The target is a glutathione S-transferase from Pseudomonadota. The site is a mostly helical surface with adjoining loops, where nonpolar side chains lie among charged ones.

Target sequence: MREIVTFLELYLELTVRELYPEAFFGGKVSDNVKERQLKLLTRYIPAFARLAKFSPYIAGDTFTLADCAAAVHLPLVSSCTKIIYGKDLLADLPVKDYLKTLSERPSVQKVNADRKANTELMLSRNK

Starting binder, 65 residues with two helices joined by a loop: MSPELRRDVRAFFRSLRRRLRELDPADESFGADGEDGRRKRAAYREFLRVRERQLRDLVRALLRQ

A model of the two together, with the target as the first chain:
């Protein structure tokens, strides 16, 4: 459990974070950084696949802190890599079905709804 | 909640706060010091805060179980 949380944060999220300016915010990320992060993710994603159980939760049959981290980080890894590299680098893992399972929980539904409402408020202020 | 889980949760949020506070995009990512660049940097920082809040809310829901 703690090993999976550390991996999600330090090897997946921290790696894709360097791409967020271009992926989501209209900024620019150099080709050297994009190439470096792709090389890292190509190594890290198979390693993550060996740690994650997806049965049906990240660490096993119980919802844990690892699922809290995965619910937030995995969608961003998928969308960011799809935007930057043209391919969702998590596509070969059962992430879509996993996130669908998580979205059936009321706590996840509420957190996602609150995030969506907050985003709409921020956009209206920035007009 | 077990003492071990509480300790792990505390450590997780400490690490997240440190990383969010210490990481900024490279200056050239959003251009120079124009209004457009400042707006993009502000949106980026707000995005990170929203993610931290999302994580906090999920962990709080876990702790209620």
């Amino acid at each position: 459990m703690r090993e999976i949380v550390t991996f999600l944060e330090l090897y997946l999220e921290l790696t894709v974070r360097e791409l967020y300016p271009e992926a989501f915010f209209g900024g620019k990320v150099s080709d050297n950084v994009k190439e470096r992060q792709l090389k890292l993710l190509t190594r890290y994603i198979p390693a993550f696949a060996r740690l994650a159980k997806f049965s049906p939760y990240i660490a096993g049959d119980t919802f844990t802190l690892a699922d809290c981290a995965a619910a937030v980080h995995l969608p961003l890894v998928s969308s960011c890599t799809k935007i930057i590299y043209g391919k969702d680098l998590l596509a070969d893992l059962p992430v879509k079905d996993y996130l669908k399972t998580l979205s059936e929980r009321p706590s996840v539904q509420k957190v996602n709804a609150d995030r969506k409402a907050n985003t709409e408020l921020m956009l209206s202020r920035n007009k | 909640m077990s003492p071990e889980l509480r300790r792990d949760v505390r450590a997780f949020f400490r690490s997240l706060r440190r990383r969010l506070r210490e990481l900024d995009p490279a200056d050239e990512s959003f251009g120079a010091d124009g209004e457009d660049g400042r707006r993009k940097r502000a949106a980026y920082r707000e995005f990170l805060r929203v993610r931290e809040r999302q994580l906090r809310d999920l962990v709080r829901a876990l702790l209620r179980q």

Every structure here, and every gain, loss or tie, is a computational estimate, not a measurement. Names such as C68 always denote target residues, while binder residues are given by position. The starting design is the current lead until a candidate improves on it.

The first candidate has F to S at position 30, V to Q at position 50 and L to D at position 58. The loop phenylalanine rests on P21, F25 and G27; in helix 2, the valine grazes R115 and N118, and the leucine meets C68, V108 and V111. The candidate is predicted to fall far short of the current lead. No reliable complex emerges, plausibly because polar groups replace nonpolar contacts.

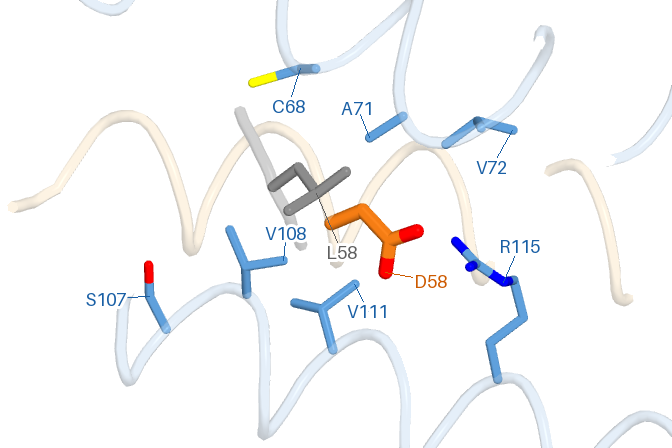
L to D at position 58, with the old side chain gray, the new one orange and target residues, including C68, V108 and V111, blue. The close-ups each come from a single predicted structure, whose polar contacts are dashed; a bond that most other predictions lack is treated as absent in the text.

Next come S to A at position 29, K to Q at position 40 and R to L at position 51. The serine and lysine hydrogen-bond to the backbone of K28 and G26, respectively, and the arginine pairs with E13. Together the mutations have little effect on predicted binding. Alanine keeps the bond, which needs only backbone atoms, and leucine still touches V72 and L76. Losing the salt bridge may be offset by removing a positive charge near R17.

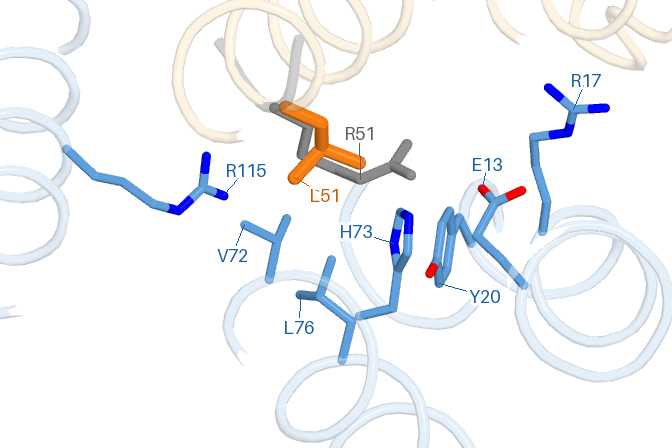
R to L at position 51, with E13, R17, V72 and L76.

Another candidate combines E to A at position 28, E to A at position 46 and L to K at position 58. The old residues respectively brush K28, touch M122 and cover the patch around V108. Predicted affinity drops sharply, with no dependable placement. Burying lysine's charge could be responsible.

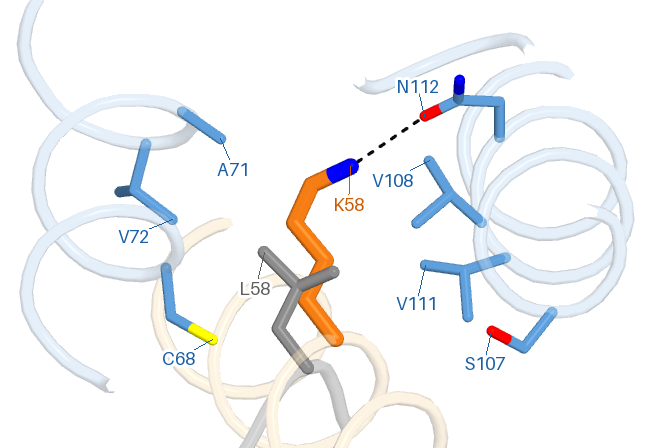
L to K at position 58, with C68, V108 and V111.

Now take D to N at position 8, E to L at position 28 and L to Y at position 55. The aspartate touches R2, the glutamate skims K28, and the leucine contacts C68 and V72. The modelled binder underperforms the current lead. Tyrosine adds A69, but position 8 loosens and position 29 leaves P21, losses that may outweigh the addition.

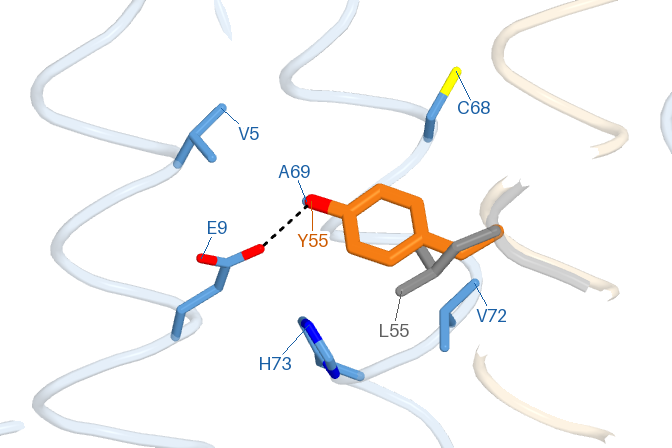
L to Y at position 55, with C68, A69 and V72.

The next mutations are L to Q at position 20, Y to L at position 44 and V to H at position 50. Only the tyrosine makes substantial contact, with Y20, P21 and F25. Computed binding is essentially unchanged. Leucine retains Y20 and F25 while histidine reaches N118, suggesting that position 44 can do without a ring.

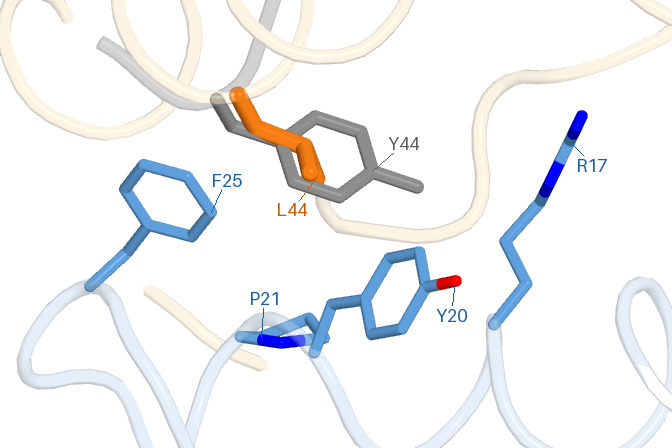
Y to L at position 44, with Y20, P21 and F25.

Consider L to V at position 23, S to A at position 29 and D to A at position 57. The leucine touches L14 and R17, the serine P21 and K28, and the aspartate lies near D114. Affinity is predicted to be preserved. Valine gives up L14, perhaps cancelling the relief from removing a negative charge beside D114.

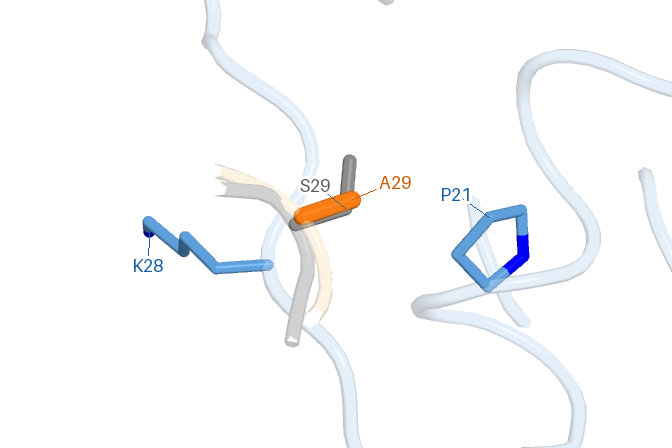
S to A at position 29, with P21 and K28.

The following candidate has P to T at position 25, Y to F at position 44 and D to T at position 57. The proline grazes P21, the tyrosine lies on Y20, P21 and F25, and the aspartate faces D114. The binder is predicted to outperform the current lead, and all three mutations carry forward. Phenylalanine keeps the ring's contacts, and threonine at position 57 meets V111. D114 gains a salt bridge from position 53 and a hydrogen bond from position 54, possibly because the repelling aspartate is gone.

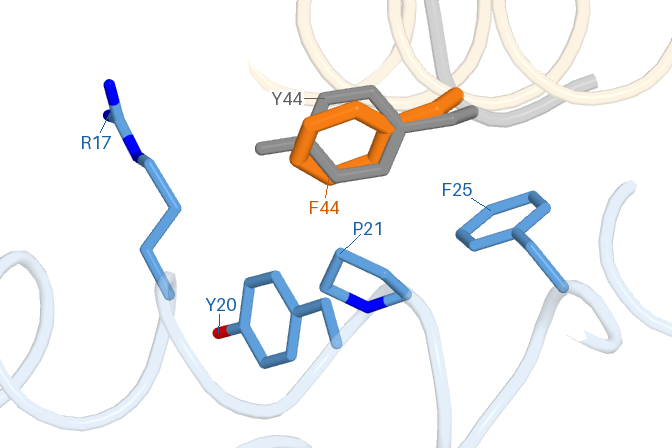
Y to F at position 44, with Y20, P21 and F25.

Onto this go F to I at position 12, L to W at position 16 and L to P at position 58. In helix 1, the phenylalanine touches V5, E9 and L65 and the leucine skims E9; position 58 covers C68, S107, V108 and V111. These mutations leave predicted binding about level. Proline keeps C68 and V111, and tryptophan reaches E13 and H73. Proline usually strains a helix, but its nonpolar ring and the tryptophan's contacts may compensate.

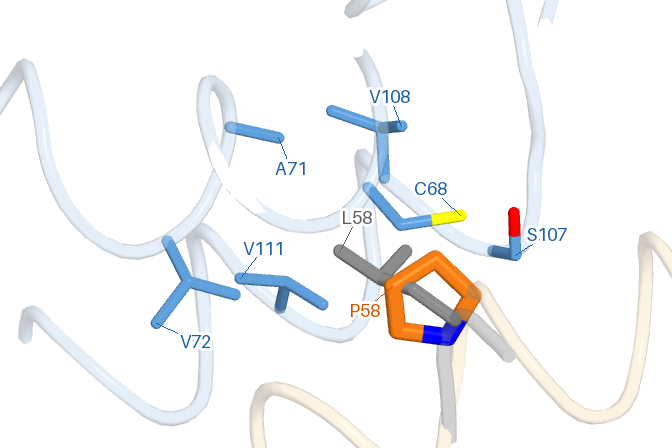
L to P at position 58, with C68, V108 and V111.

Next are F to Y at position 30, F to L at position 44 and L to M at position 62. Both phenylalanines contact P21 and F25, while the leucine lies along F63, T64, L65 and C68. Predicted affinity rises, making this the current lead. Tyrosine hydrogen-bonds to the R17 backbone, the new leucine sits against R17 and Y20, and methionine keeps the same partners. The loop also shifts, linking position 28 to R36 and position 29 to E18, which may underlie the gain.

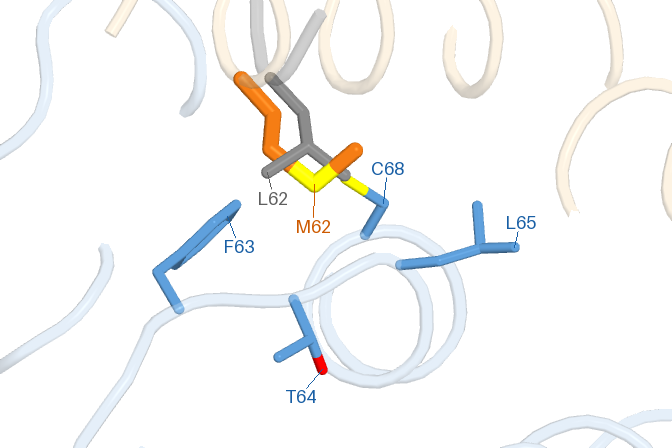
L to M at position 62, with F63, T64, L65 and C68.

Helix 2 then receives R to M at position 53, L to A at position 58 and V to I at position 59. The arginine pairs with D114, and the other two share C68. The candidate is expected to perform far below the current lead and finds no convincing fit. Alanine may be too small for its patch, and methionine cannot form a salt bridge.

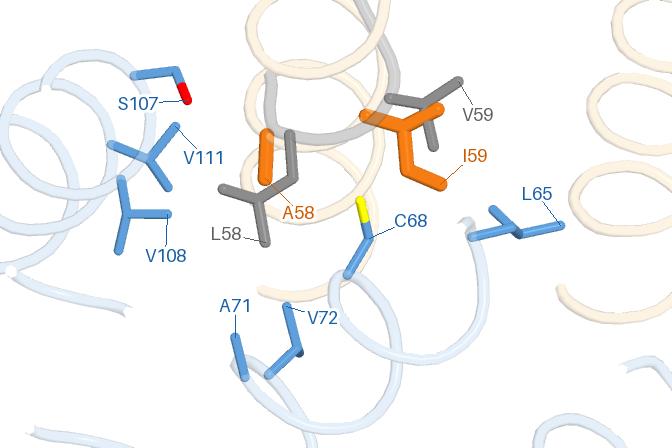
L to A at position 58 and V to I at position 59, with L65, C68 and V111.

Another candidate pairs R to L at position 19 with L to F at position 44. The arginine forms a salt bridge with E9, and the leucine touches R17 and Y20. The pair weakens predicted binding. Position 19 keeps only L10, phenylalanine trades Y20 for F25, and the loop loses its links to R36 and E18. Any of these could contribute.

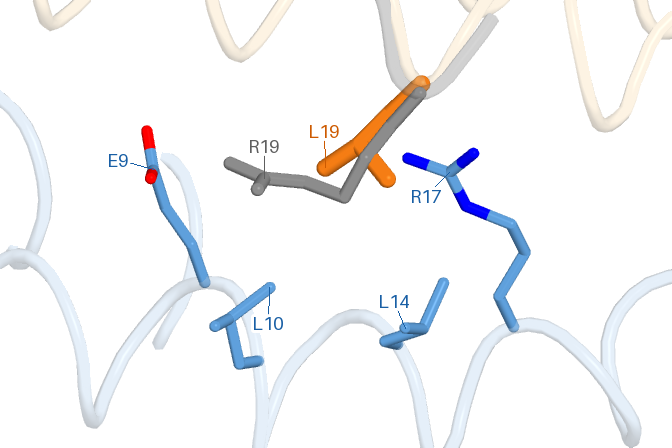
R to L at position 19, with E9 and L10.

Now come L to I at position 44, V to L at position 50 and L to K at position 58, whose partners include Y20, N118 and V108, respectively. Computed affinity falls steeply against the current lead. There is no trustworthy complex to inspect, but lysine on a nonpolar patch is again a likely cause.

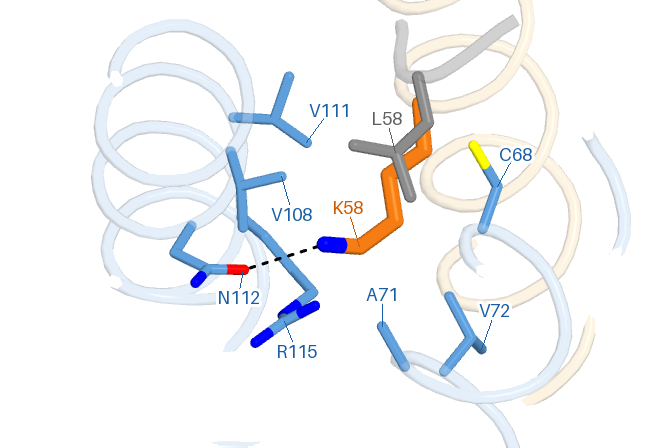
L to K at position 58, with C68, V108 and V111.

Take Y to H at position 30, R to Y at position 51 and L to A at position 58. The tyrosine bonds to R17, the arginine lies across V72, H73 and L76, and the leucine covers the V108 patch. The binder is predicted to underperform the current lead by a wide margin. Its placement is uncertain, though a second large loss involving this alanine suggests that position 58 needs some bulk.

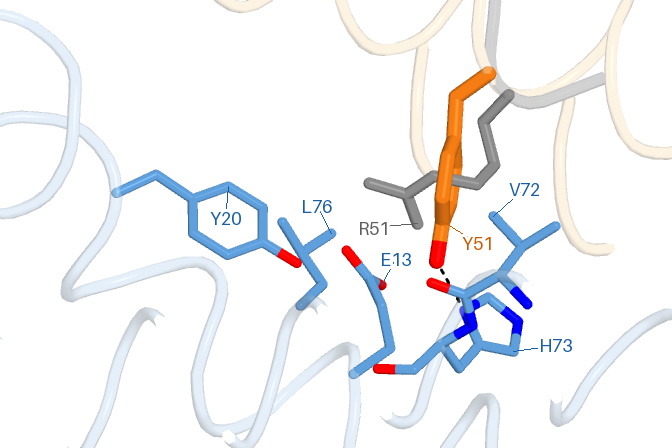
R to Y at position 51, with V72, H73 and L76.

The next candidate has E to D at position 4, L to I at position 48 and Q to N at position 54. The glutamate pairs with R2, the leucine touches R17, and the glutamine hydrogen-bonds to D114 beside V111 and R115. The mutations greatly weaken modelled binding. Isoleucine keeps R17, but aspartate loses R2 and asparagine retains only V111. Each is one carbon shorter than before and probably lacks the reach.

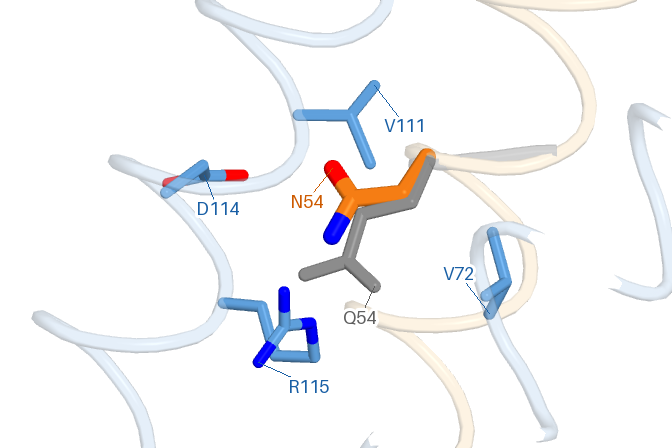
Q to N at position 54, with V111, D114 and R115.

Then come L to F at position 44 and M to L at position 62, replacing residues that touch R17 and Y20, and the surface around L65. Predicted affinity declines. Position 62 keeps its partners, while the loop again loses R36 and E18. Both candidates that restore phenylalanine show this shift, hinting that leucine at position 44 better suits the present loop.

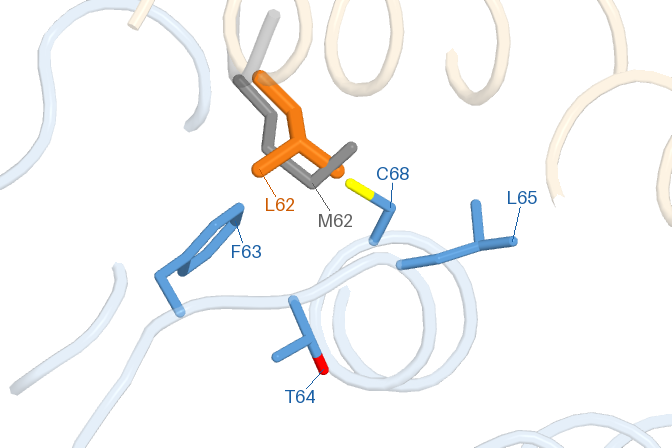
M to L at position 62, with F63, T64, L65 and C68.

Consider R to V at position 19, Q to M at position 54 and A to N at position 61. The old residues respectively pair with E9, bond to D114 and brush S107. The computed result is far below the current lead. Asparagine gains a hydrogen bond to S107, apparently too little to offset replacing the polar partners of E9 and D114 with nonpolar ones.

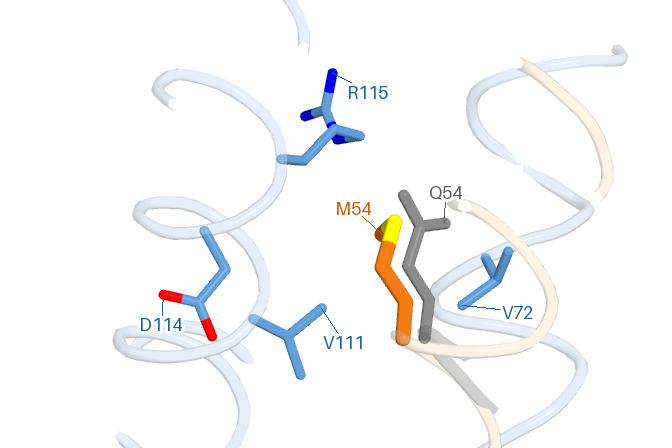
Q to M at position 54, with V72, V111, D114 and R115.

Another candidate has L to H at position 20 and L to Q at position 48. The first leucine has no stable target contact, and the second rests on R17. The mutations improve predicted binding, and both are kept. Histidine makes no lasting contact and glutamine only grazes R17, so their own contacts do not explain the gain. R17 now forms a salt bridge with the aspartate at position 27, perhaps an indirect benefit.

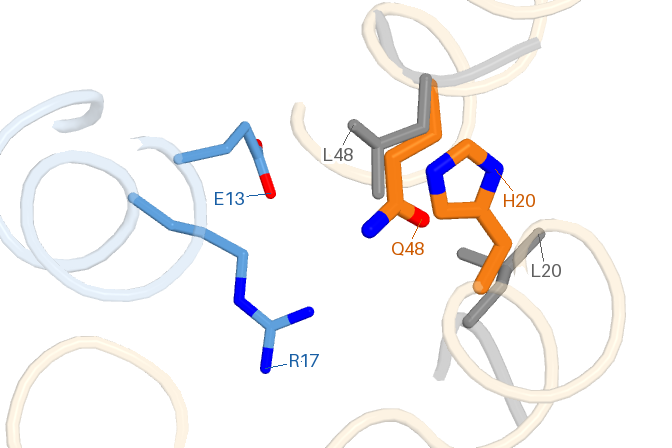
L to Q at position 48 and L to H at position 20, with E13 and R17.

This candidate is the best overall, predicted to bind far better than the starting design through a confidently modelled interface. It carries histidine at position 20, threonine at 25 and 57, tyrosine at 30, leucine at 44, glutamine at 48 and methionine at 62.

Final sequence: MSPELRRDVRAFFRSLRRRHRELDTADESYGADGEDGRRKRAALREFQRVRERQLRTLVRAMLRQ

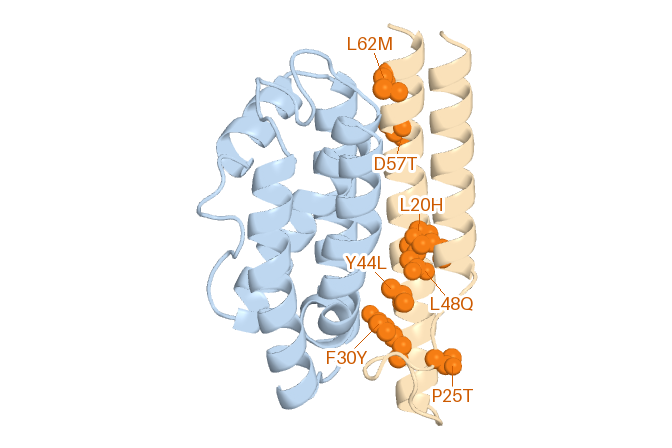
The whole final complex, with the target pale blue, the binder pale orange and side chains that differ from the start as orange spheres.

Because mutations come in groups, preferences at single positions are inferences. The predictions favor a nonpolar face on helix 2: leucine at position 58 against C68, V108 and V111, methionine or leucine at 62, leucine at 55, and leucine at 44 alongside the final loop. Phenylalanines at positions 12 and 47 extend the interface, although the latter is never varied.

Around this face, they favor polar side chains long enough to reach their partners: arginine at position 19 for E9, arginine at 53 and glutamine at 54 for D114, acids at 27 and 28 for R17 and R36, and tyrosine at 30 for the R17 backbone. A neutral residue appears to suit position 57. The changes they most disfavor are a charge or an alanine at position 58 and a shorter or nonpolar side chain at position 54.